Antibody replacements against a mycobacterial monooxygenase family protein

The antibody Fv covers a patch of strands and neighbouring helices on an antibiotic biosynthesis monooxygenase family protein from Mycobacteriaceae. All structures here are predicted, and every verdict on binding is computed from them rather than measured.

Target: MSDLTADHPVVFVNAIEIPSNQVDGFIAGWCDRADFMRHQPGFRDYRLLRAVMPDSGFQLINVARWDSQEAFGTATADPEFRAALQALNDNPDFHVTPNPGLYRVALQAQNASVDMSPTAADSGGPR

Starting antibody: VH: EVQLQQSGAELARPGASVKLSCKASGYSFIWYAIQWVKQRPGQGLEWIGAILPIFDTTRYIQNFKGKATLTADKSSSTAYMQLSSLASEDSAVYYCARAWKSSTSDYIAYWGQGTSVTVSS VL: DIVMTQSPASLSMAIGEKVTIRCITSTDVKKSLNWYQQKPGEPPKLLISEATKLQPGVPSRFSSSGYGTDFVFTIENMLSEDVADYYCLQSKKLPLTFGGGTKLEIK

Predicted complex (target, then binder):
């Protein structure tokens, strides 16, 4: 039990500052930029959120789920990922300022009617 | 806790380059931008730029584009600034610094001790 | 870039007097205005963040107020240890920009 935190799922959040006129182009290229990460061990999924409010300081937020902090760390250190980051950093079409962080779910809940299902009541044990 | 240990003083000739280092400890290096600040003798503070190591994202004030190059080595938790084509106006103390939060646009909370660069003929 | 106008450039005050330093920004930075103290041979030290937030260990004789474009930094009852250079910094938008500084001396 030398590192119990290695087994905890984590959520990566990047609140992205980007000029509004660059948002559509950035989204359009997102799948290609995310392709490496989607294939990495421990990657679960991502959601790229778009601001509803036009004057938001963060026009985009990426939320990605990973099996562990170690899996995330290994993926972000990979030379292929670093090369993709350099290509983005060198791209004059985008003026992106990332604001990343790594989190664990501290609390979660769902609609109360979902909680009243018999399977929700019986799901207290691990599989 | 948070510590930024900068490399020693540099003496250089005009036209040369120097590479300054900033070794970080006491926090998770890749999550926080390292910022660089210049101060000429008897003068004020001038923000140069920042690097966010997790993505190698860099930003520079216009005056330092082409003059300064910021890099980071994640394995050693060390940020670097290379100054090129040195001239007398580059003689200054250079600080590395870290913002309070992981945002690169946040206020500076932690400072290195500074590295003196002297450019003389 | 956000231009910072800090005044005065220098100030001589007697012990016990009130020190006032002003910082004006070229655009609205809301509360993202911060104050630093620098003594000779030392790096700057953060005194006040986000316009009004006094940092731990900083004496209560230091204060600041303002919002938007006009900010005032105050030392009540100046002490000899307050002799230093003072800088404002806006942290609303990159590039971060400092005021020109205020050299505070004892009269």
């Amino acid at each position: 039990m030398s590192d119990l935190t290695a087994d905890h799922p984590v959520v990566f959040v990047n609140a992205i500052e980007i000029p509004s006129n660059q948002v559509d182009g950035f989204i359009a290229g997102w799948c290609d930029r995310a392709d490496f990460m989607r294939h990495q061990p421990g990657f679960r999924d991502y959601r790229l959120l778009r601001a509803v409010m036009p004057d938001s300081g963060f026009q985009l937020i990426n939320v990605a789920r990973w099996d562990s902090q170690e899996a995330f760390g290994t993926a972000t250190a990979d030379p292929e990922f670093r090369a993709a980051l350099q290509a983005l950093n060198d791209n004059p079409d985008f003026h992106v300022t990332p604001n990343p962080g790594l989190y664990r779910v501290a609390l979660q809940a769902q609609n109360a009617s979902v909680d009243m299902s018999p399977t929700a009541a019986d799901s207290g044990g691990p599989r | 806790e948070v510590q930024l240990q900068q490399s020693g003083a540099e003496l250089a000739r005009p036209g040369a380059s120097v590479k300054l280092s900033c070794k970080a400890s006491g926090y998770s290096f890749i999550w926080y931008a390292i910022q660089w600040v210049k101060q000429r003798p008897g003068q004020g503070l001038e923000w140069i730029g920042a690097i966010l190591p997790i993505f190698d994202t860099t930003r520079y004030i216009q005056n330092f584009k082409g003059k300064a190059t910021l890099t980071a080595d994640k394995s050693s938790s060390t940020a670097y600034m290379q100054l090129s084509s040195l001239a007398s106006e580059d003689s200054a103390v250079y600080y590395c610094a870290r913002a309070w939060k992981s945002s690169t646009s946040d206020y500076i909370a932690y400072w290195g001790q500074g590295t003196s660069v002297t450019v003389s003929s | 870039d956000i231009v910072m106008t800090q005044s005065p450039a220098s100030l001589s005050m007697a012990i016990g007097e009130k020190v006032t330093i002003r910082c004006i920004t070229s655009t609205d930075v809301k509360k993202s205005l911060n104050w630093y103290q620098q003594k000779p041979g030392e790096p700057p030290k953060l005194l006040i963040s986000e316009a009004t937030k006094l940092q731990p260990g900083v004496p209560s004789r230091f204060s600041s107020s303002g919002y938007g474009t006009d900010f005032v930094f105050t030392i009540e009852n100046m002490l000899s240890e307050d002799v230093a250079d003072y800088y404002c910094l806006q942290s609303k938008k990159l590039p971060l920009t400092f005021g020109g500084g205020t050299k505070l001396e004892i009269k």

Numbering is sequential along each chain. Antibody residues are marked heavy or light, and unmarked residues are the target's. At the start, heavy Trp31, Leu52, Ile54, Phe55 and Thr57 lie over a largely nonpolar surface that includes Phe12, Phe72, Pro98 and Pro100. Each candidate is built from the parent, the best design so far.

1. Proline in place of heavy Leu52, glutamate in place of heavy Asp56 and lysine in place of heavy Ser103, when put into the parent, shift predicted binding sharply for the worse. The old side chains respectively rest on Pro98 and Pro100, form a salt bridge with Arg82, and hydrogen-bond to Asn99. The candidate has no reliable pose, so we cannot tell which change matters. The parent stays.

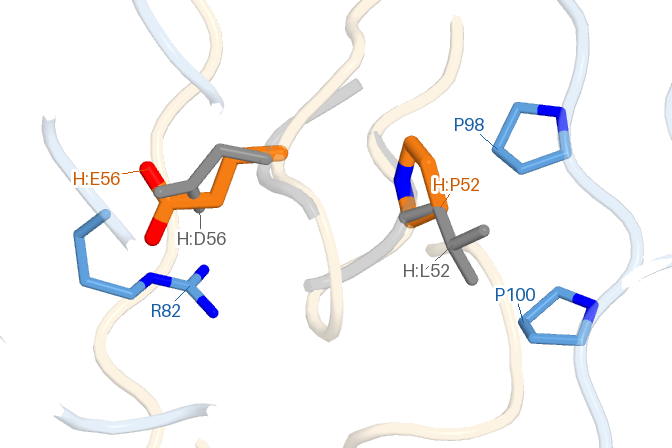
Glutamate in place of heavy Asp56 and proline in place of heavy Leu52, overlaid on the parent's pose, with old side chains gray, new ones orange, and target Arg82, Pro98 and Pro100 blue. These views use one predicted model apiece and draw its polar contacts as dashes; a bond that most other predictions lack is treated as absent in the text.

2. The candidate with leucine in place of both heavy Phe55 and heavy Thr57, and serine in place of heavy Thr104, is predicted to fall far short of the parent. The parent's ring sits among Phe12, Phe81, Leu85, Pro98 and Pro100. Leucine may fill that space poorly, but the candidate's placement is too uncertain to show it.

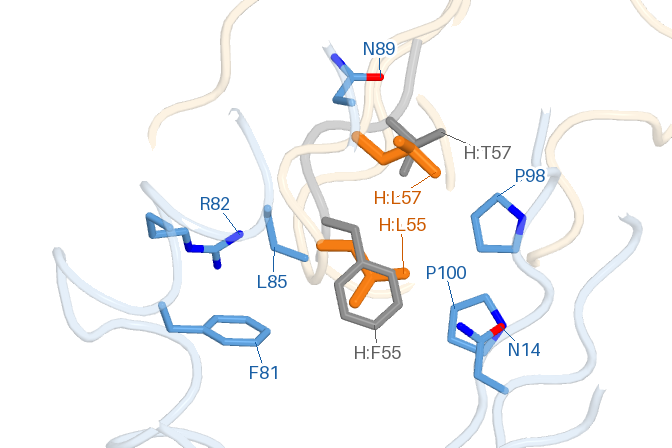
Leucines in place of heavy Phe55 and Thr57, with target Phe81, Leu85, Pro98 and Pro100.

3. With phenylalanine in place of heavy Trp31, leucine in place of heavy Ile54 and arginine in place of heavy Asp106, predicted binding goes up. The smaller ring still meets Phe12, Phe72, Pro100, Gly101 and Leu102. The leucine keeps the Phe72 contact and a backbone hydrogen bond to Arg82, and also reaches Phe12, Thr76 and Pro100. The arginine forms a salt bridge with Glu17, where aspartate had no steady partner. Together these gains seem to outweigh hydrogen bonds lost from heavy Ser102 and Ser103. All three replacements carry forward.

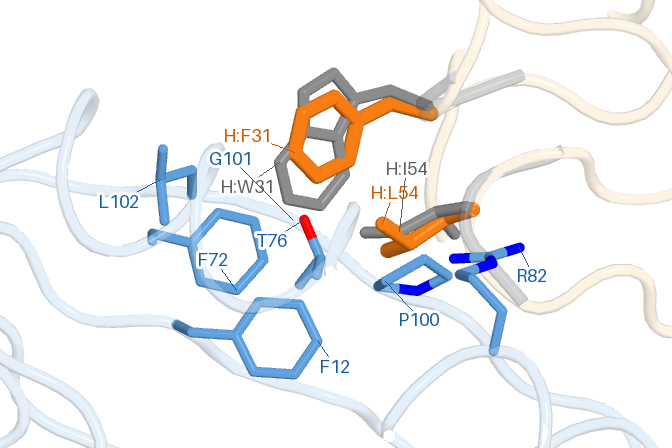
Phenylalanine in place of heavy Trp31 and leucine in place of heavy Ile54, with target Phe12, Phe72, Thr76 and Pro100.

4. The model says isoleucine in place of heavy Phe55 greatly weakens the interface. The ring lies against Phe12, Phe81, Leu85 and Pro98, and without it no convincing pose emerges. Hydrophobicity alone appears insufficient here, since a shorter, branched side chain probably cannot span the same space.

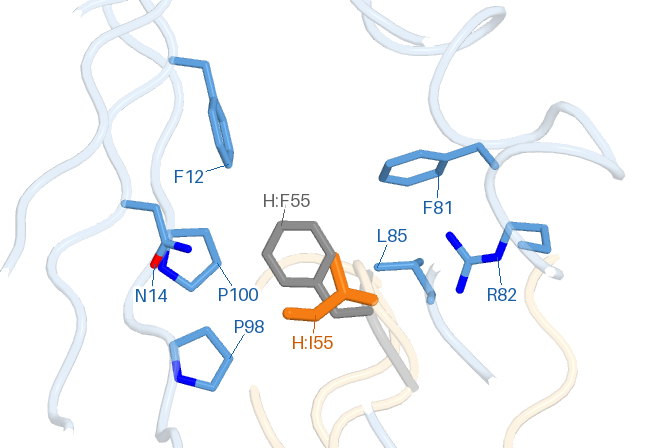
Isoleucine in place of heavy Phe55, overlaid on the parent's pose, with target Phe12, Phe81, Leu85 and Pro98.

5. Once it carries methionine in place of heavy Phe55, aspartate in place of heavy Ser103 and lysine in place of heavy Arg106, the antibody is expected to bind more loosely. Methionine holds Phe12 and Pro98 but loses Phe81 and Leu85. Aspartate gives up a faint contact with Asn99, and lysine, despite its positive charge, does not keep the Glu17 salt bridge. Any of these losses could contribute.

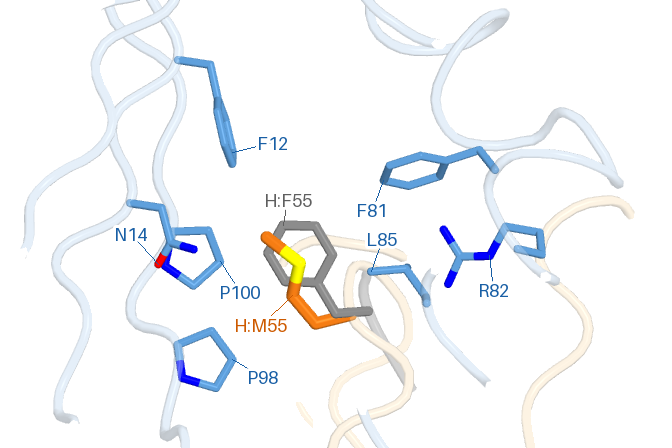
Methionine in place of heavy Phe55, with target Phe12, Phe81, Leu85 and Pro98.

6. Aspartate in place of heavy Phe31, valine in place of heavy Phe55 and methionine in place of heavy Ser102 shift the parent's predicted binding steeply downward. No dependable pose remains. The serine only grazes Pro100, so the likelier causes are removing both rings from around Phe12 and bringing a charge to a nonpolar surface.

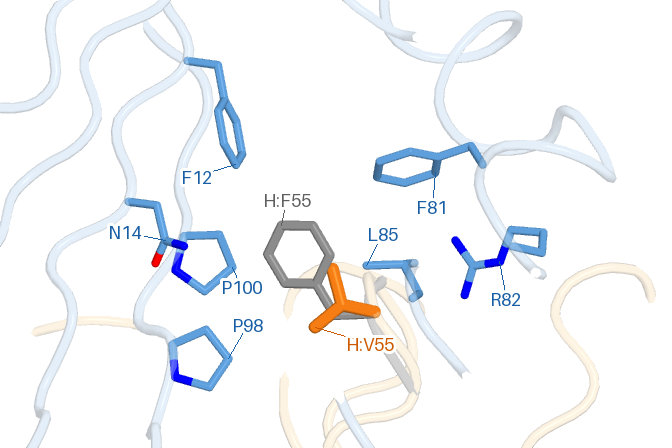
Valine in place of heavy Phe55, overlaid on the parent's pose, with target Phe12, Leu85 and Pro98.

7. Glutamine in place of heavy Leu52 outperforms the parent in predicted binding. It rests on Pro98 and Pro100 as leucine did, so its own contacts do not explain the gain. The loop may settle differently: heavy Phe55 gains Asn14 and loses Phe81, heavy Thr57 gains a hydrogen bond to Asn89, and heavy Pro53 loses its backbone bond to Arg82. This candidate becomes the parent.

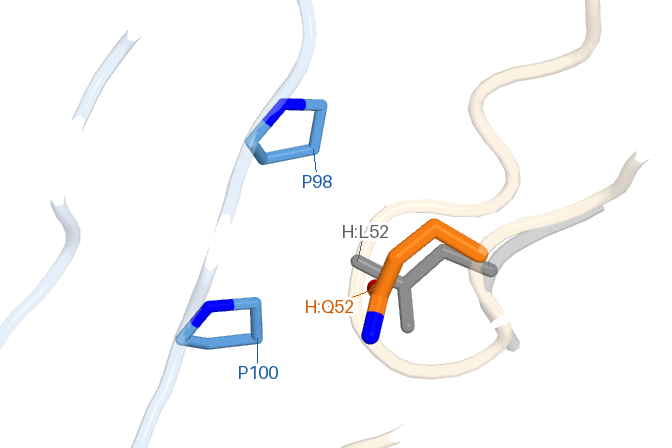
Glutamine in place of heavy Leu52, with target Pro98 and Pro100.

8. With glutamine in place of both heavy Leu54 and heavy Thr57, and tyrosine in place of heavy Asp56, computed binding drops sharply. The antibody cannot be placed with confidence. Plausibly, glutamine is too polar for the leucine's seat against Phe12, Thr76 and Pro100, and tyrosine cannot replace the Arg82 salt bridge. The threonine's bond to Asn89 is also at risk.

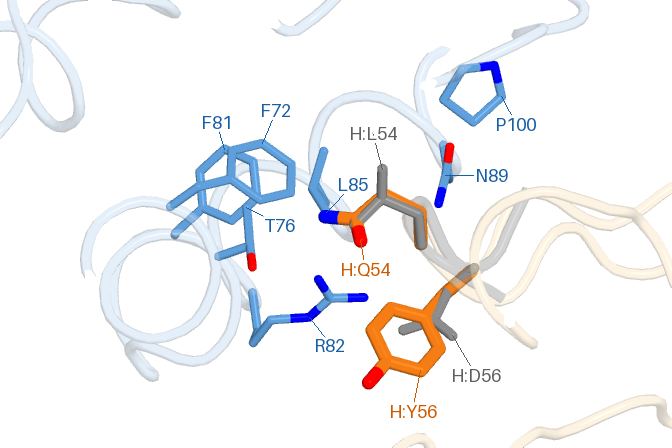
Glutamine in place of heavy Leu54 and tyrosine in place of heavy Asp56, overlaid on the parent's pose, with target Thr76, Arg82, Asn89 and Pro100.

9. In the model, valine in place of heavy Phe31 weakens the interface. Valine still touches Phe72, Pro100 and Gly101 but misses Phe12 and Leu102, while heavy Asp56 and Thr57 lose their hydrogen bonds to Asn89. Gains elsewhere, including heavy Tyr32 meeting Gly101 and the Leu102 backbone, do not compensate. The position seems to need a ring's reach.

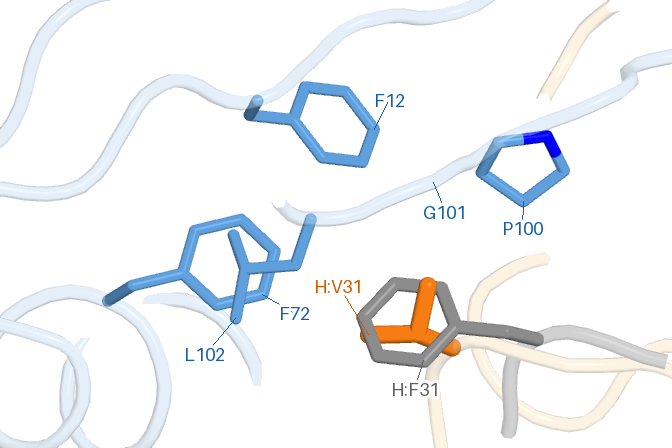
Valine in place of heavy Phe31, with target Phe12, Phe72, Pro100, Gly101 and Leu102.

10. Given tyrosine in place of heavy Leu54, proline in place of heavy Phe55, glutamine in place of heavy Asp56 and asparagine in place of heavy Ser103, the antibody is predicted to bind far more loosely. There is no trustworthy pose to inspect. The ring against Phe12 and Leu85 and the charge facing Arg82 disappear together, and proline may also distort the backbone that bonds to Asn89.

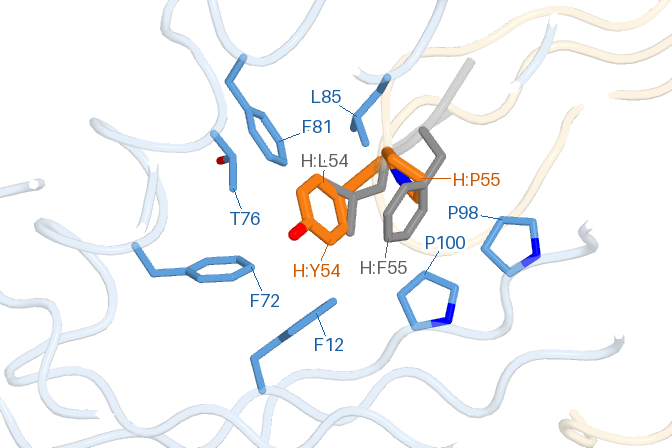
Tyrosine in place of heavy Leu54 and proline in place of heavy Phe55, with target Phe12, Thr76, Leu85 and Pro100.

11. Glutamate in place of both heavy Asp56 and heavy Arg59, asparagine in place of heavy Arg106 and methionine in place of light Leu94 shift the parent's modelled binding unfavorably. Heavy Glu56 preserves the Arg82 salt bridge, but the arginines' links to Thr97 and Glu17 vanish, and methionine finds no steady partner. Heavy Leu54 and Thr57 also lose hydrogen bonds. The missing polar contacts probably share the blame.

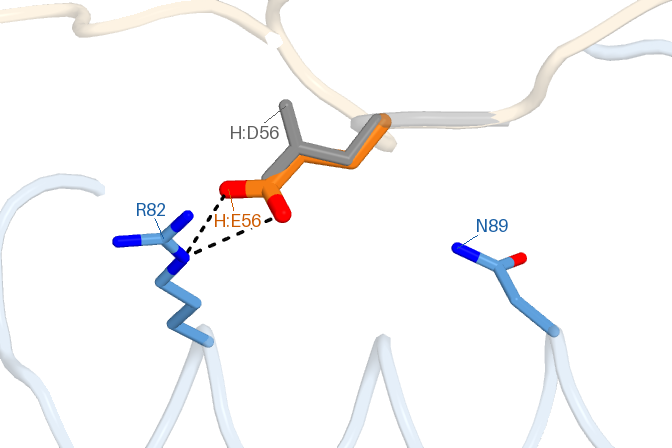
Glutamate in place of heavy Asp56, with target Arg82 and Asn89.

12. The set of serine in place of heavy Phe55, valine in place of heavy Asp56, arginine in place of heavy Ser103 and glycine in place of heavy Arg106 is predicted to underperform the parent by a wide margin. It removes the central ring and the side chains that pair with Arg82 and Glu17, which may be why no credible pose is found.

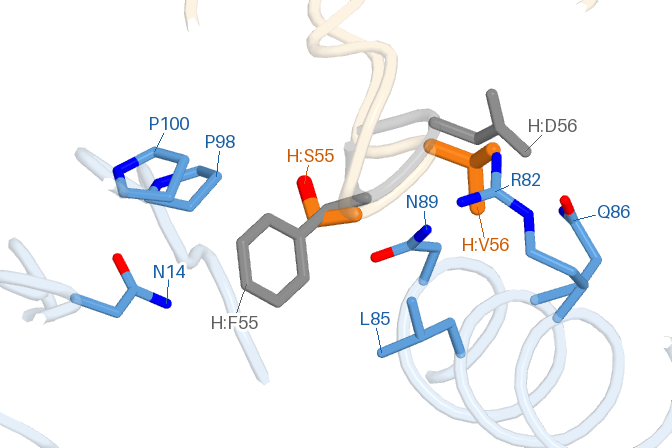
Serine in place of heavy Phe55 and valine in place of heavy Asp56, with target Asn14, Arg82, Leu85 and Asn89.

13. With asparagine in place of heavy Phe55, predicted binding falls steeply. The parent's ring touches Phe12, Asn14, Leu85, Pro98 and Pro100, whereas the candidate has no well-defined placement. A small polar amide presumably offers too little surface and is costly to bury among these mostly nonpolar residues.

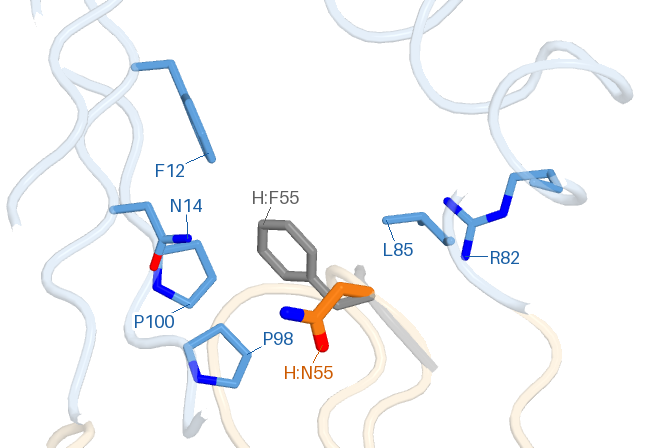
Asparagine in place of heavy Phe55, overlaid on the parent's pose, with target Phe12, Asn14, Leu85, Pro98 and Pro100.

14. The model says tryptophan in place of heavy Phe31, isoleucine in place of heavy Leu54, aspartate in place of heavy Arg106 and leucine in place of heavy Ile108 severely weaken the interface. The first three undo candidate 3, and the fourth alters a residue with no steady target contact. The pose is unreliable, but losing the broader packing of heavy Leu54 and the Glu17 salt bridge is a reasonable explanation.

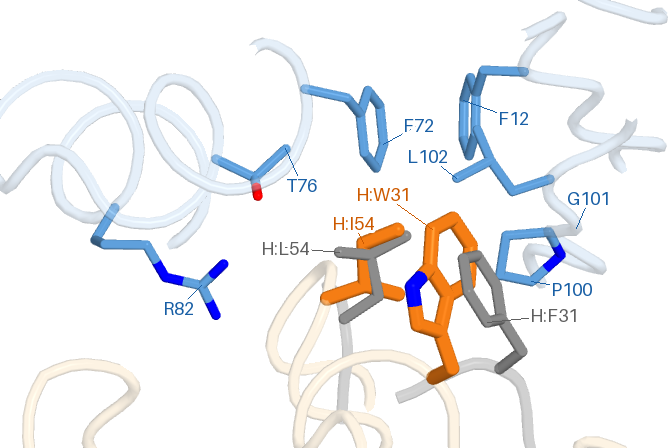
Tryptophan in place of heavy Phe31 and isoleucine in place of heavy Leu54, with target Phe12, Phe72, Thr76 and Pro100.

15. Once it carries valine in place of heavy Thr57, glycine in place of heavy Trp100, leucine in place of heavy Ile108 and tyrosine in place of light Leu94, the antibody is expected to bind more tightly. Valine stays on Pro98 but gives up the Asn89 hydrogen bond, and tyrosine lies against Thr97, which leucine only brushed. Heavy positions 100 and 108 have no steady target contact before or after, yet their loop may adjust: heavy Ser103 now bonds to the backbone of target Pro100, and heavy Thr104 meets Asn99. No single replacement can take the credit, and all four are kept.

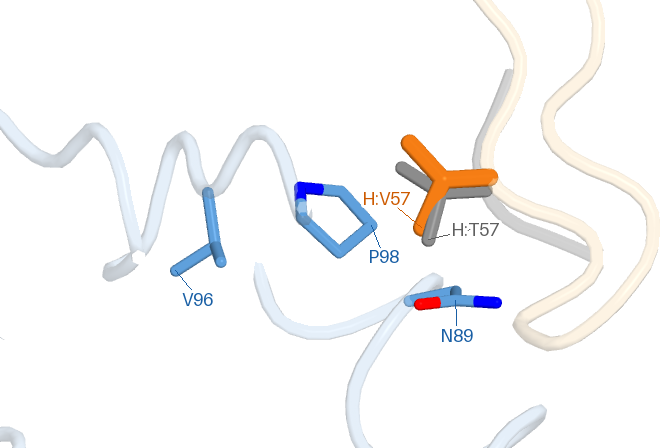
Valine in place of heavy Thr57, with target Asn89, Val96 and Pro98.

Candidate 15 is the best design overall, combining its own replacements with those of candidates 3 and 7. It is predicted to bind far better than the start, with moderate confidence in the modelled interface.

Final antibody: VH: EVQLQQSGAELARPGASVKLSCKASGYSFIFYAIQWVKQRPGQGLEWIGAIQPLFDVTRYIQNFKGKATLTADKSSSTAYMQLSSLASEDSAVYYCARAGKSSTSRYLAYWGQGTSVTVSS VL: DIVMTQSPASLSMAIGEKVTIRCITSTDVKKSLNWYQQKPGEPPKLLISEATKLQPGVPSRFSSSGYGTDFVFTIENMLSEDVADYYCLQSKKYPLTFGGGTKLEIK

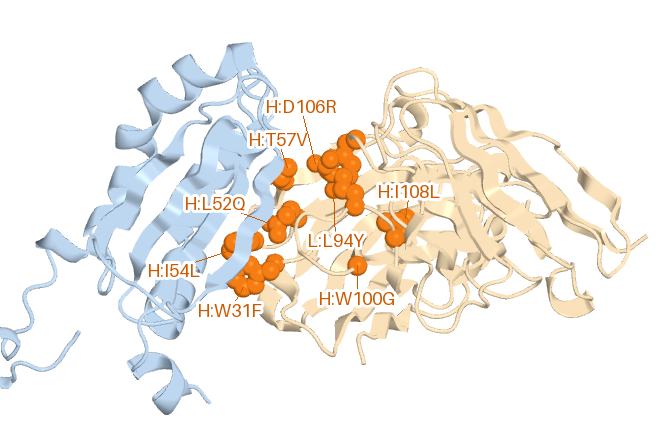
The whole final complex, with the target pale blue, the antibody pale orange and side chains that differ from the start as orange spheres.

Against this target, the predictions favor a hydrophobic core over Phe12 and Pro100, built from heavy Phe31, Leu54 and Phe55. Single replacements support both rings, while the leucine is tested only alongside other changes. Next to them, glutamine is favored over leucine at heavy 52.

Around that core, the favored design has an acid at heavy 56 facing Arg82, arginine at heavy 106 facing Glu17, and arginine at heavy 59 bonding to His95, Thr97 and the Val96 backbone. Heavy Val57 on Pro98 and light Tyr94 on Thr97 complete the edge, though all these outer choices rest on combined replacements. The predictions argue against shrinking either ring, making the three core positions polar, or stripping away the charged partners. Above all, they favor keeping heavy Phe55, since every candidate that replaces it is predicted to bind less well.